The nanobody covered a patchwork of strands and loops on a DUF427 domain-containing protein from Microbulbifer, with a bit of helix at one edge. This surface mixed aromatic rings, prolines and other greasy side chains with charges of both signs.

The target sequence: MKGLNPKYNIKTIGGLNSMAHPAPGFKENPDHKVEISPLNGNLEIRAKGIKVATTAKALSVKESGLPEVFYIPLCDVNQQVLLESKTTSYCPFKGRANYWSIQANGKNITDAAWEYKDPYEECITLKEHVAFYSSKVDMTRG

The starting nanobody: EVQLVESGGGVVQPGGSLRLSCVASRITSRFYRMAWYRQTPGNQRDWLATIYGPRITFYADSVKGRFTVSRDNAKNTVYLQMNSLRPEDTALYYCRDDLAEYWGQGTLVTVSS

Predicted complex (target, then binder):
């Protein structure tokens, strides 16, 4: 074998066929930091007496000028209580966010959570994760 | 509880100008990154502009060069200066910070002859 390497994951080779785009925010503010790392321990989300999520695989996001935010794998969320919202927002570092309401015990918590369905390249690990407003849900760490 | 109030909307002719205001009634620590959005009936809200920290701004391509976001921290106010207005700028305009939990009522801008 003449030293040819097999093709690696195409998403790790810049300039080939990437589905994620670089965030425009970092071009305009290269000192802005978004640090994504595993959260140690368990995280539970409850709302209106209903367990909404339980995970040992949450991500902690520490971003310049913002409080720490926890992102939960969507597969660890009780999706039966989520209702898609028409609300969107935009972050120049993470991309477009879509929102979820929580419908539990006959009550609605409007736009209680958000998700970046197609995050920019620098935040690609947030794909298929959801974050909750701490003022709208009960968060417990274990 | 955080509450943001938009104002300054109205009716203008094409090519006209308006300045929108966004006042935070109880937010001081959450006024770090503020953004403007607009919505036409039946559509999702579209991001327009963000002001980040004291001077860093970002704009959607549809408004770059026509709209300017700015802030006056002494008044807890963010502004959207809209110049060279077009009929497609007709919408309900909203402001938000990064951690806003609710949308306000917005301020209506109508651009027509």
């Amino acid at each position: 074998m003449k030293g040819l390497n097999p093709k690696y994951n195409i998403k790790t080779i810049g300039g080939l066929n990437s589905m994620a785009h670089p965030a425009p925010g970092f071009k305009e503010n290269p000192d802005h930091k978004v640090e994504i790392s595993p959260l140690n321990g368990n995280l539970e989300i409850r709302a209106k007496g209903i367990k909404v999520a339980t995970t040992a695989k949450a991500l902690s996001v520490k971003e310049s000028g913002l409080p720490e935010v926890f992102y939960i794998p969507l597969c660890d969320v009780n999706q039966q209580v989520l209702l898609e919202s028409k609300t969107t927002s935009y972050c120049p570092f993470k991309g477009r966010a879509n929102y979820w309401s929580i419908q539990a015990n006959g009550k609605n918590i409007t736009d209680a959570a958000w998700e970046y369905k197609d995050p920019y390249e620098e935040c690609i690990t947030l794909k298929e994760h959801v974050a909750f407003y701490s003022s709208k849900v009960d968060m417990t760490r274990g | 509880e955080v509450q943001l109030v938009e104002s300054g909307g109205g009716v203008v002719q094409p090519g006209g100008s308006l300045r929108l205001s966004c006042v935070a009634s109880r937010i001081t620590s959450r006024f770090y990154r503020m953004a403007w959005y607009r919505q036409t009936p039946g559509n999702q809200r579209d991001w327009l502009a963000t002001i980040y920290g004291p001077r860093i701004t970002f704009y959607a391509d549809s408004v770059k060069g026509r709209f300017t976001v700015s802030r006056d921290n002494a008044k807890n106010t963010v502004y959207l200066q809209m110049n060279s207005l077009r009929p497609e700028d007709t919408a309900l305009y909203y402001c938000r910070d990064d951690l806003a939990e609710y949308w306000g009522q917005g301020t209506l801008v109508t651009v027509s002859s």

Every structure and effect on binding here came from a prediction model, so treat them as plausible guesses rather than measurements. Residues are numbered sequentially along each chain, not by an antibody scheme. Each mutant was built on, and compared with, the baseline, meaning the best design up to that point.

## Mutant 1: Y32T

Y32T was predicted to leave binding about the same. The binder's Y32, in CDR1, had rested against target G65, which the smaller threonine hardly reached, while binder L99 picked up target L66. The ring seemed dispensable, but the baseline stayed as it was.

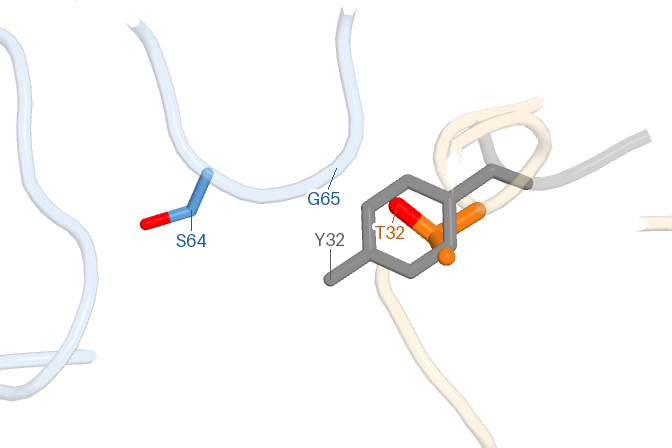
Y32T near target S64 and G65, with the old side chain in gray, the new one in orange and target residues in blue. Each close-up shows one of several predicted models, with close polar atoms joined by dashes; the text counts only contacts that most of the models share.

## Mutant 2: Y32R and L99A

Pairing Y32R with L99A made no real difference to predicted binding. Arginine only grazed target G65, and shortening L99 in CDR3 removed its contact with target P67. Neither contact looked essential, and neither change was kept.

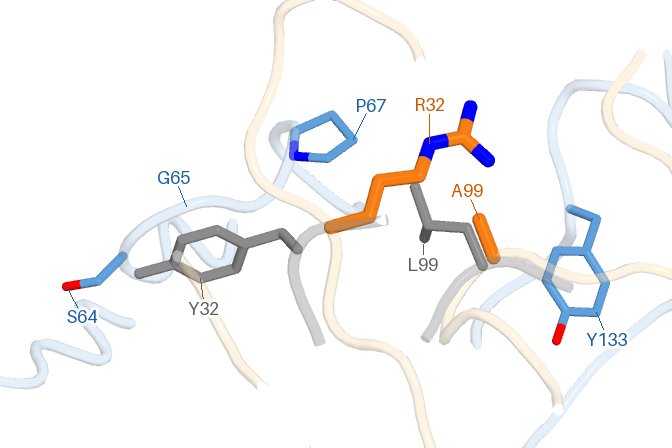
Y32R and L99A with target S64, G65, P67 and Y133.

## Mutant 3: F58L

With F58L, predicted binding held steady, as did the baseline. The CDR2 phenylalanine had spanned target G25, E28 and P92, whereas leucine retained only P92. Neighbors may have compensated: binder T50 and Y52 now met target P92, and binder I56 reached target E28.

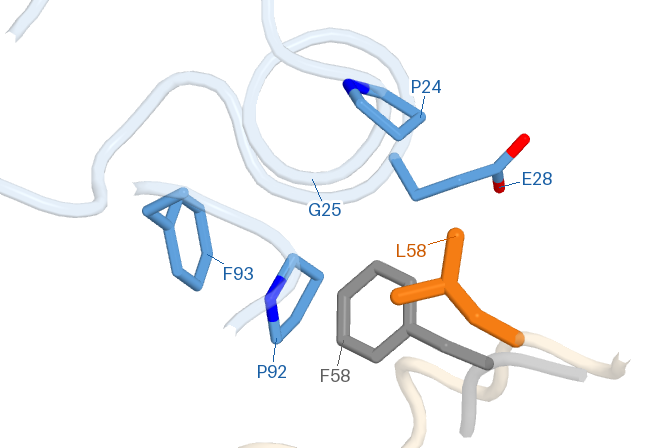
F58L among target G25, E28, P92 and F93.

## Mutant 4: R33D and R96G

R33D and R96G together were predicted to weaken binding. Binder R33, in CDR1, had formed a salt bridge with target E63, while R96, in CDR3, lay against target Y99 and hydrogen-bonded to target Y133. Aspartate reverses the charge and glycine removes the side chain, so either could have hurt. The mutant could not be placed reliably and was dropped.

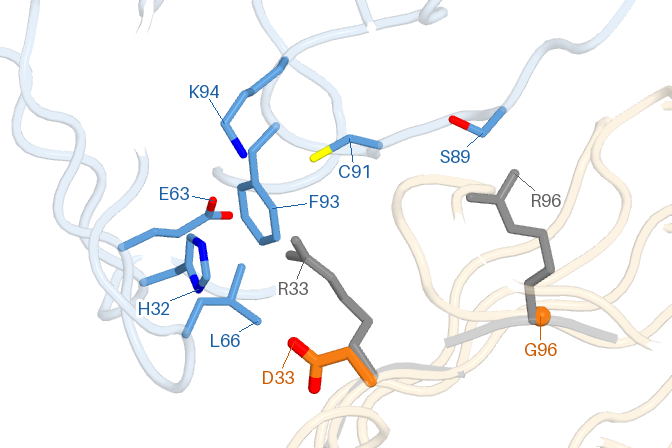
R33D and R96G laid onto the earlier design's pose, near target E63, L66, S89 and K94.

## Mutant 5: R33Y and A100R

Combining R33Y with A100R was predicted to diminish binding. Tyrosine lacks the charge that R33 had offered target E63, and A100, in CDR3, had used its backbone to hydrogen-bond to target Y133. With no trustworthy pose for the mutant, the cause stayed uncertain. Both changes were discarded.

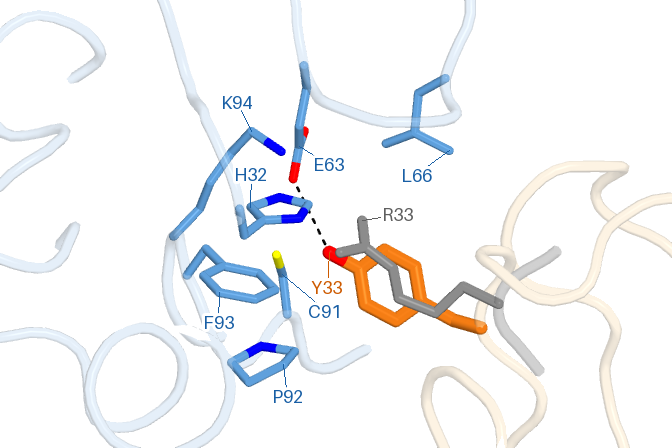
R33Y with target E63, L66, C91 and K94.

## Mutant 6: Y32M and E101D

Y32M plus E101D was predicted to strengthen binding, and both entered the baseline. Methionine gave up the contact with target G65. In CDR3, E101 had hydrogen-bonded to target S135 and, through its backbone, to target K136. The shorter aspartate formed a salt bridge with K136 and leaned on target Y133, despite the like charge of target D111 nearby.

That charge pairing is a tempting explanation, although E101D was never tested alone. Meanwhile, binder R33 lost its bridge to target E63, Y37 its hydrogen bond to target Y90, and L99 its contact with target P67.

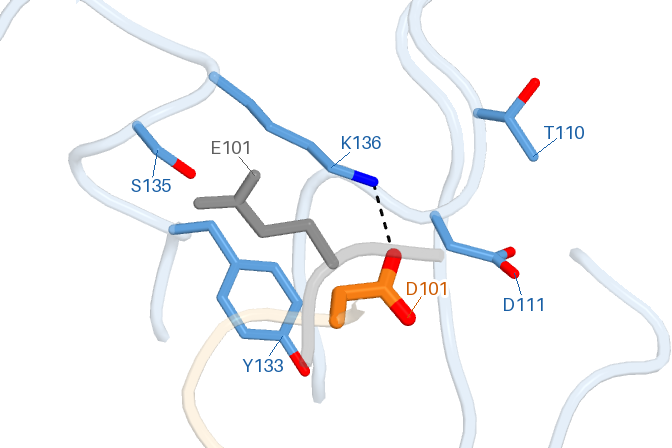
E101D beside target D111, Y133, S135 and K136.

## Mutant 7: I56Y and F58Y

The CDR2 changes I56Y and F58Y left predicted binding essentially unchanged and were not kept. Y56 lay against target N29, as isoleucine had. Y58 still met target P92, but traded G25 and E28 for contact with F93 and a hydrogen bond to N29, apparently an even exchange.

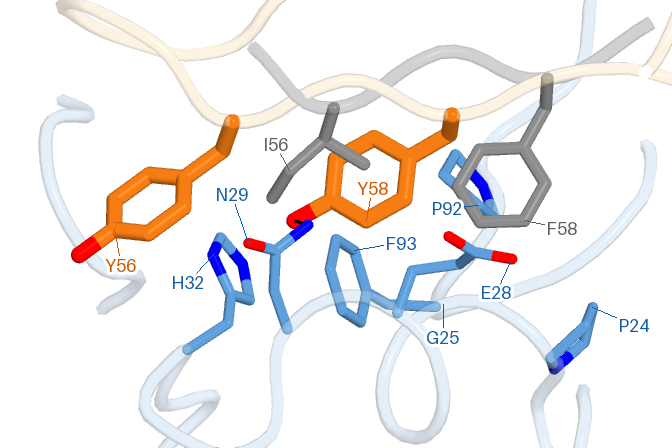
I56Y and F58Y with target G25, E28, N29, P92 and F93.

## Mutant 8: R33Y

On its own, R33Y was predicted to weaken binding, so arginine stayed. In this baseline R33 touched target C91 and sat near the like charge of target K94. Removing that repulsion might have seemed helpful, yet the mutant had no dependable pose. Since the bridge to target E63 was already gone, arginine presumably offered something more.

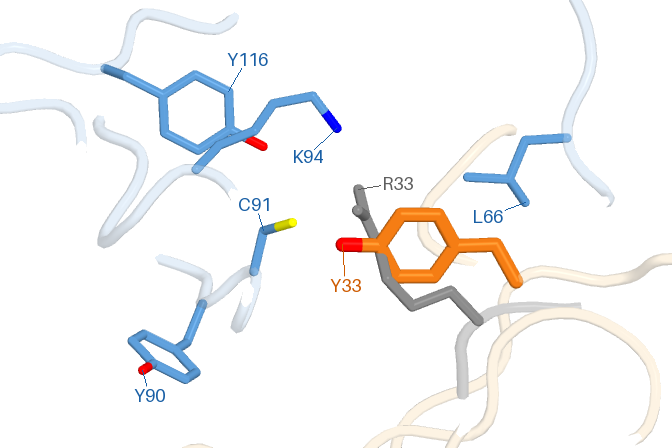
R33Y near target L66, Y90, C91 and K94.

## Mutant 9: Y52P and L99F

Y52P with L99F was predicted to diminish binding sharply. Binder Y52, in CDR2, had nestled among target H32, L66 and F93, and binder L99 also touched L66. Proline removes the aromatic ring and constrains the backbone, while phenylalanine adds bulk. No convincing pose emerged to separate these effects, and the pair was dropped.

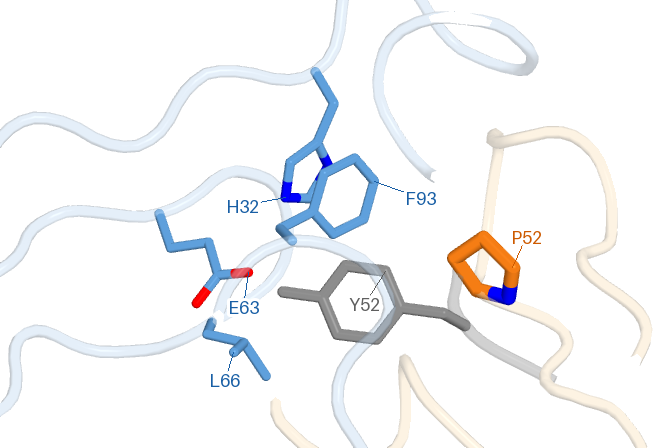
Y52P with target H32, E63, L66 and F93.

## Mutant 10: A100R

A100R had little effect on predicted binding and was not adopted. Alanine had only brushed target Y133 and S135, and arginine merely skimmed Y133. New hydrogen bonds from binder Y37 to the target's T88 backbone, and from binder Y52 to target H32, brought no evident benefit.

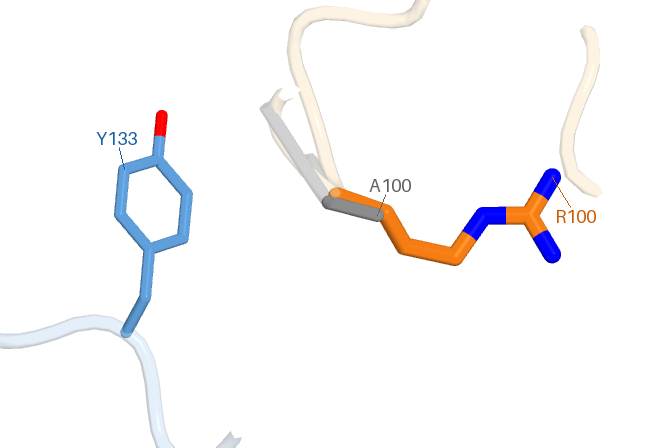
A100R beside target Y133.

## Mutant 11: D101T

D101T was predicted to weaken binding, so the baseline kept aspartate. Threonine still lay against target Y133 and made a backbone hydrogen bond to target K136, but the salt bridge vanished. Pairing with K136 therefore seemed worth more than relief from the negative charge of target D111.

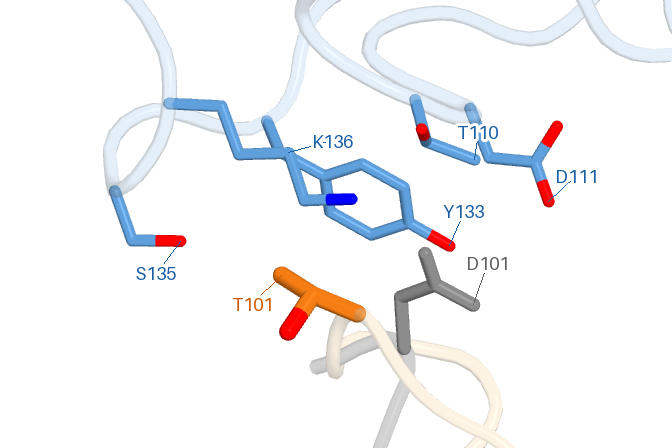
D101T among target D111, Y133, S135 and K136.

## Mutant 12: I56K and A100H

Together, I56K and A100H were predicted to boost binding, and both were carried forward. Lysine preserved isoleucine's contact with target N29 and added a hydrogen bond to target H32, while histidine scarcely met target Y133. Binder Y37 regained its hydrogen bond to the target's Y90 backbone, and binder D98 lost its backbone bond to Y133. Lysine's reach and polar tip may have helped, but its contribution was not isolated.

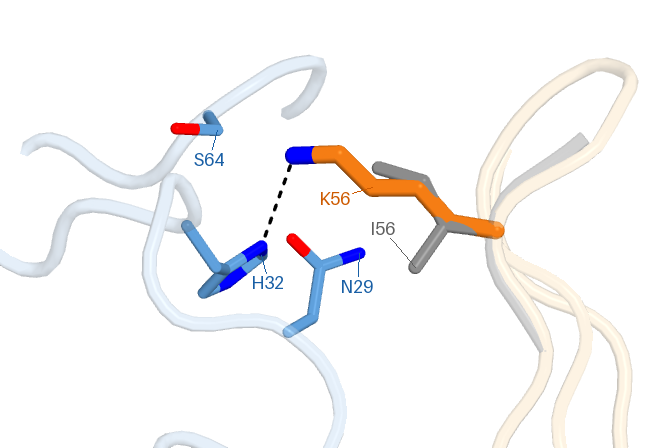
I56K with target N29, H32 and S64, the old binder laid onto the new pose.

## Mutant 13: R55G

R55G was predicted to strengthen binding and joined the baseline. Neither residue at this CDR2 position made lasting contact with the target, so contacts do not explain the gain. Glycine might have let the loop turn more comfortably.

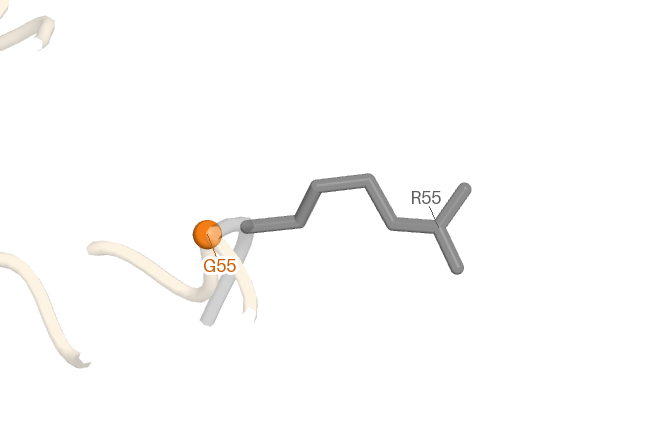
R55G, with no target residue close enough to be drawn.

## Mutant 14: Y52L

The single change Y52L was predicted to weaken binding greatly and was rejected. Tyrosine had fitted against target H32, L66 and F93 and hydrogen-bonded to target E63. Leucine made only glancing contact with H32 and S64, and binder F58 lost touch with target E28. Being greasy was apparently not enough without the ring's reach or its hydroxyl.

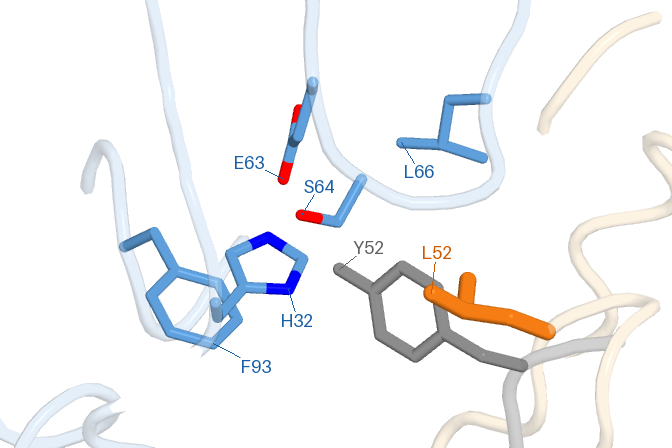
Y52L among target H32, E63, S64, L66 and F93.

## Mutant 15: R33Y and P54K

R33Y alongside P54K was predicted to diminish binding substantially, and neither was kept. Position 54, in CDR2, had no stable target contact either way. Y33 retained arginine's contact with target L66 and added C91, but binder Y52 lost target E63 and L66, and binder Y37 lost its bond to target Y90. The new ring may have unsettled its neighbors.

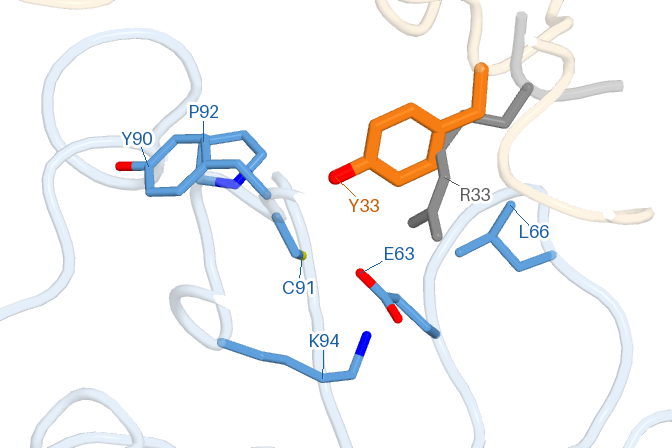
R33Y beside target E63, L66, Y90 and C91.

## Mutant 16: L99Q

L99Q was predicted to diminish binding, so leucine remained. Glutamine still touched target P67, but binder Y52 lost its hold on target E63 and L66. Because alanine had been tolerated in an earlier pair, the trouble may have been a polar group disturbing this greasy patch, more than the absence of leucine.

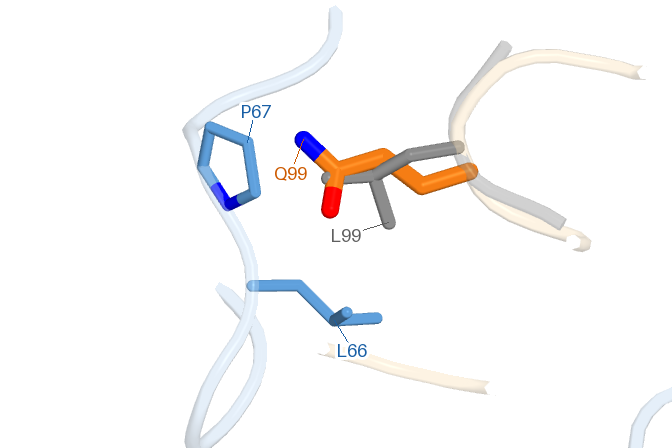
L99Q next to target L66 and P67.

## Mutant 17: F31L and R33Y

F31L combined with R33Y was predicted to weaken binding severely, leaving the baseline in place. Neither residue at CDR1 position 31 engaged the target steadily, and Y33 met target L66 as arginine had. Binder Y52 switched its hydrogen bond from target E63 to H32, and binder Y37 again lost target Y90, suggesting a similar knock-on disturbance.

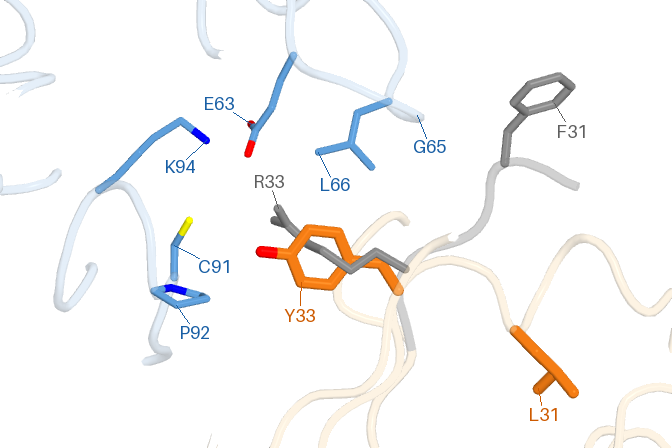
F31L and R33Y with target E63, G65, L66, C91 and K94.

## What this target wants

The best design was mutant 13, carrying Y32M, R55G, I56K, A100H and E101D. Together these changes were predicted to boost binding greatly over the start, with moderate confidence in the modelled interface.

The final sequence: EVQLVESGGGVVQPGGSLRLSCVASRITSRFMRMAWYRQTPGNQRDWLATIYGPGKTFYADSVKGRFTVSRDNAKNTVYLQMNSLRPEDTALYYCRDDLHDYWGQGTLVTVSS

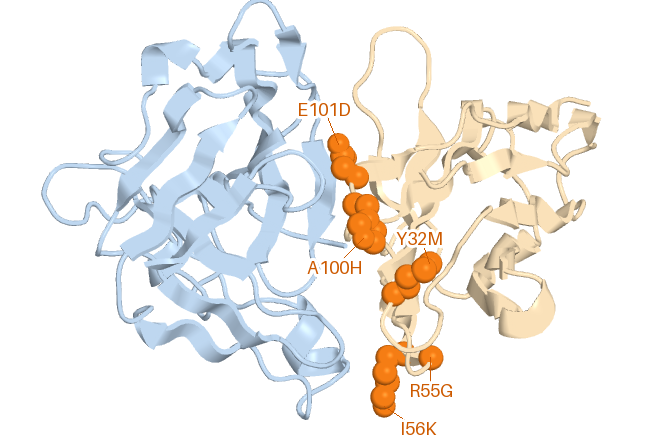
The whole final complex, with the target in pale blue, the binder in pale orange and side chains that differ from the start as orange spheres.

The predictions most clearly favored three binder side chains: a tyrosine at 52 to cover target H32, L66 and F93 and hydrogen-bond to E63, an arginine at 33 beside target L66, and a short acid at 101 to pair with target K136. They also favored glycine at 55 and, less certainly, lysine at 56 against target N29. Binder positions 32, 58 and 100 were more forgiving.

Binder R96 hydrogen-bonded to target Y99 and Y133, but was never changed alone. The framework contributed untested contacts too, with Y37 and W47 on target Y90 and K64 forming a salt bridge to target E28.

The predictions argued against tyrosine at binder position 33, losing the ring at 52, glutamine at 99 and trading the charge at 101 for threonine. Several such changes kept local contacts while neighbors lost theirs, so a new side chain was best judged across the whole interface.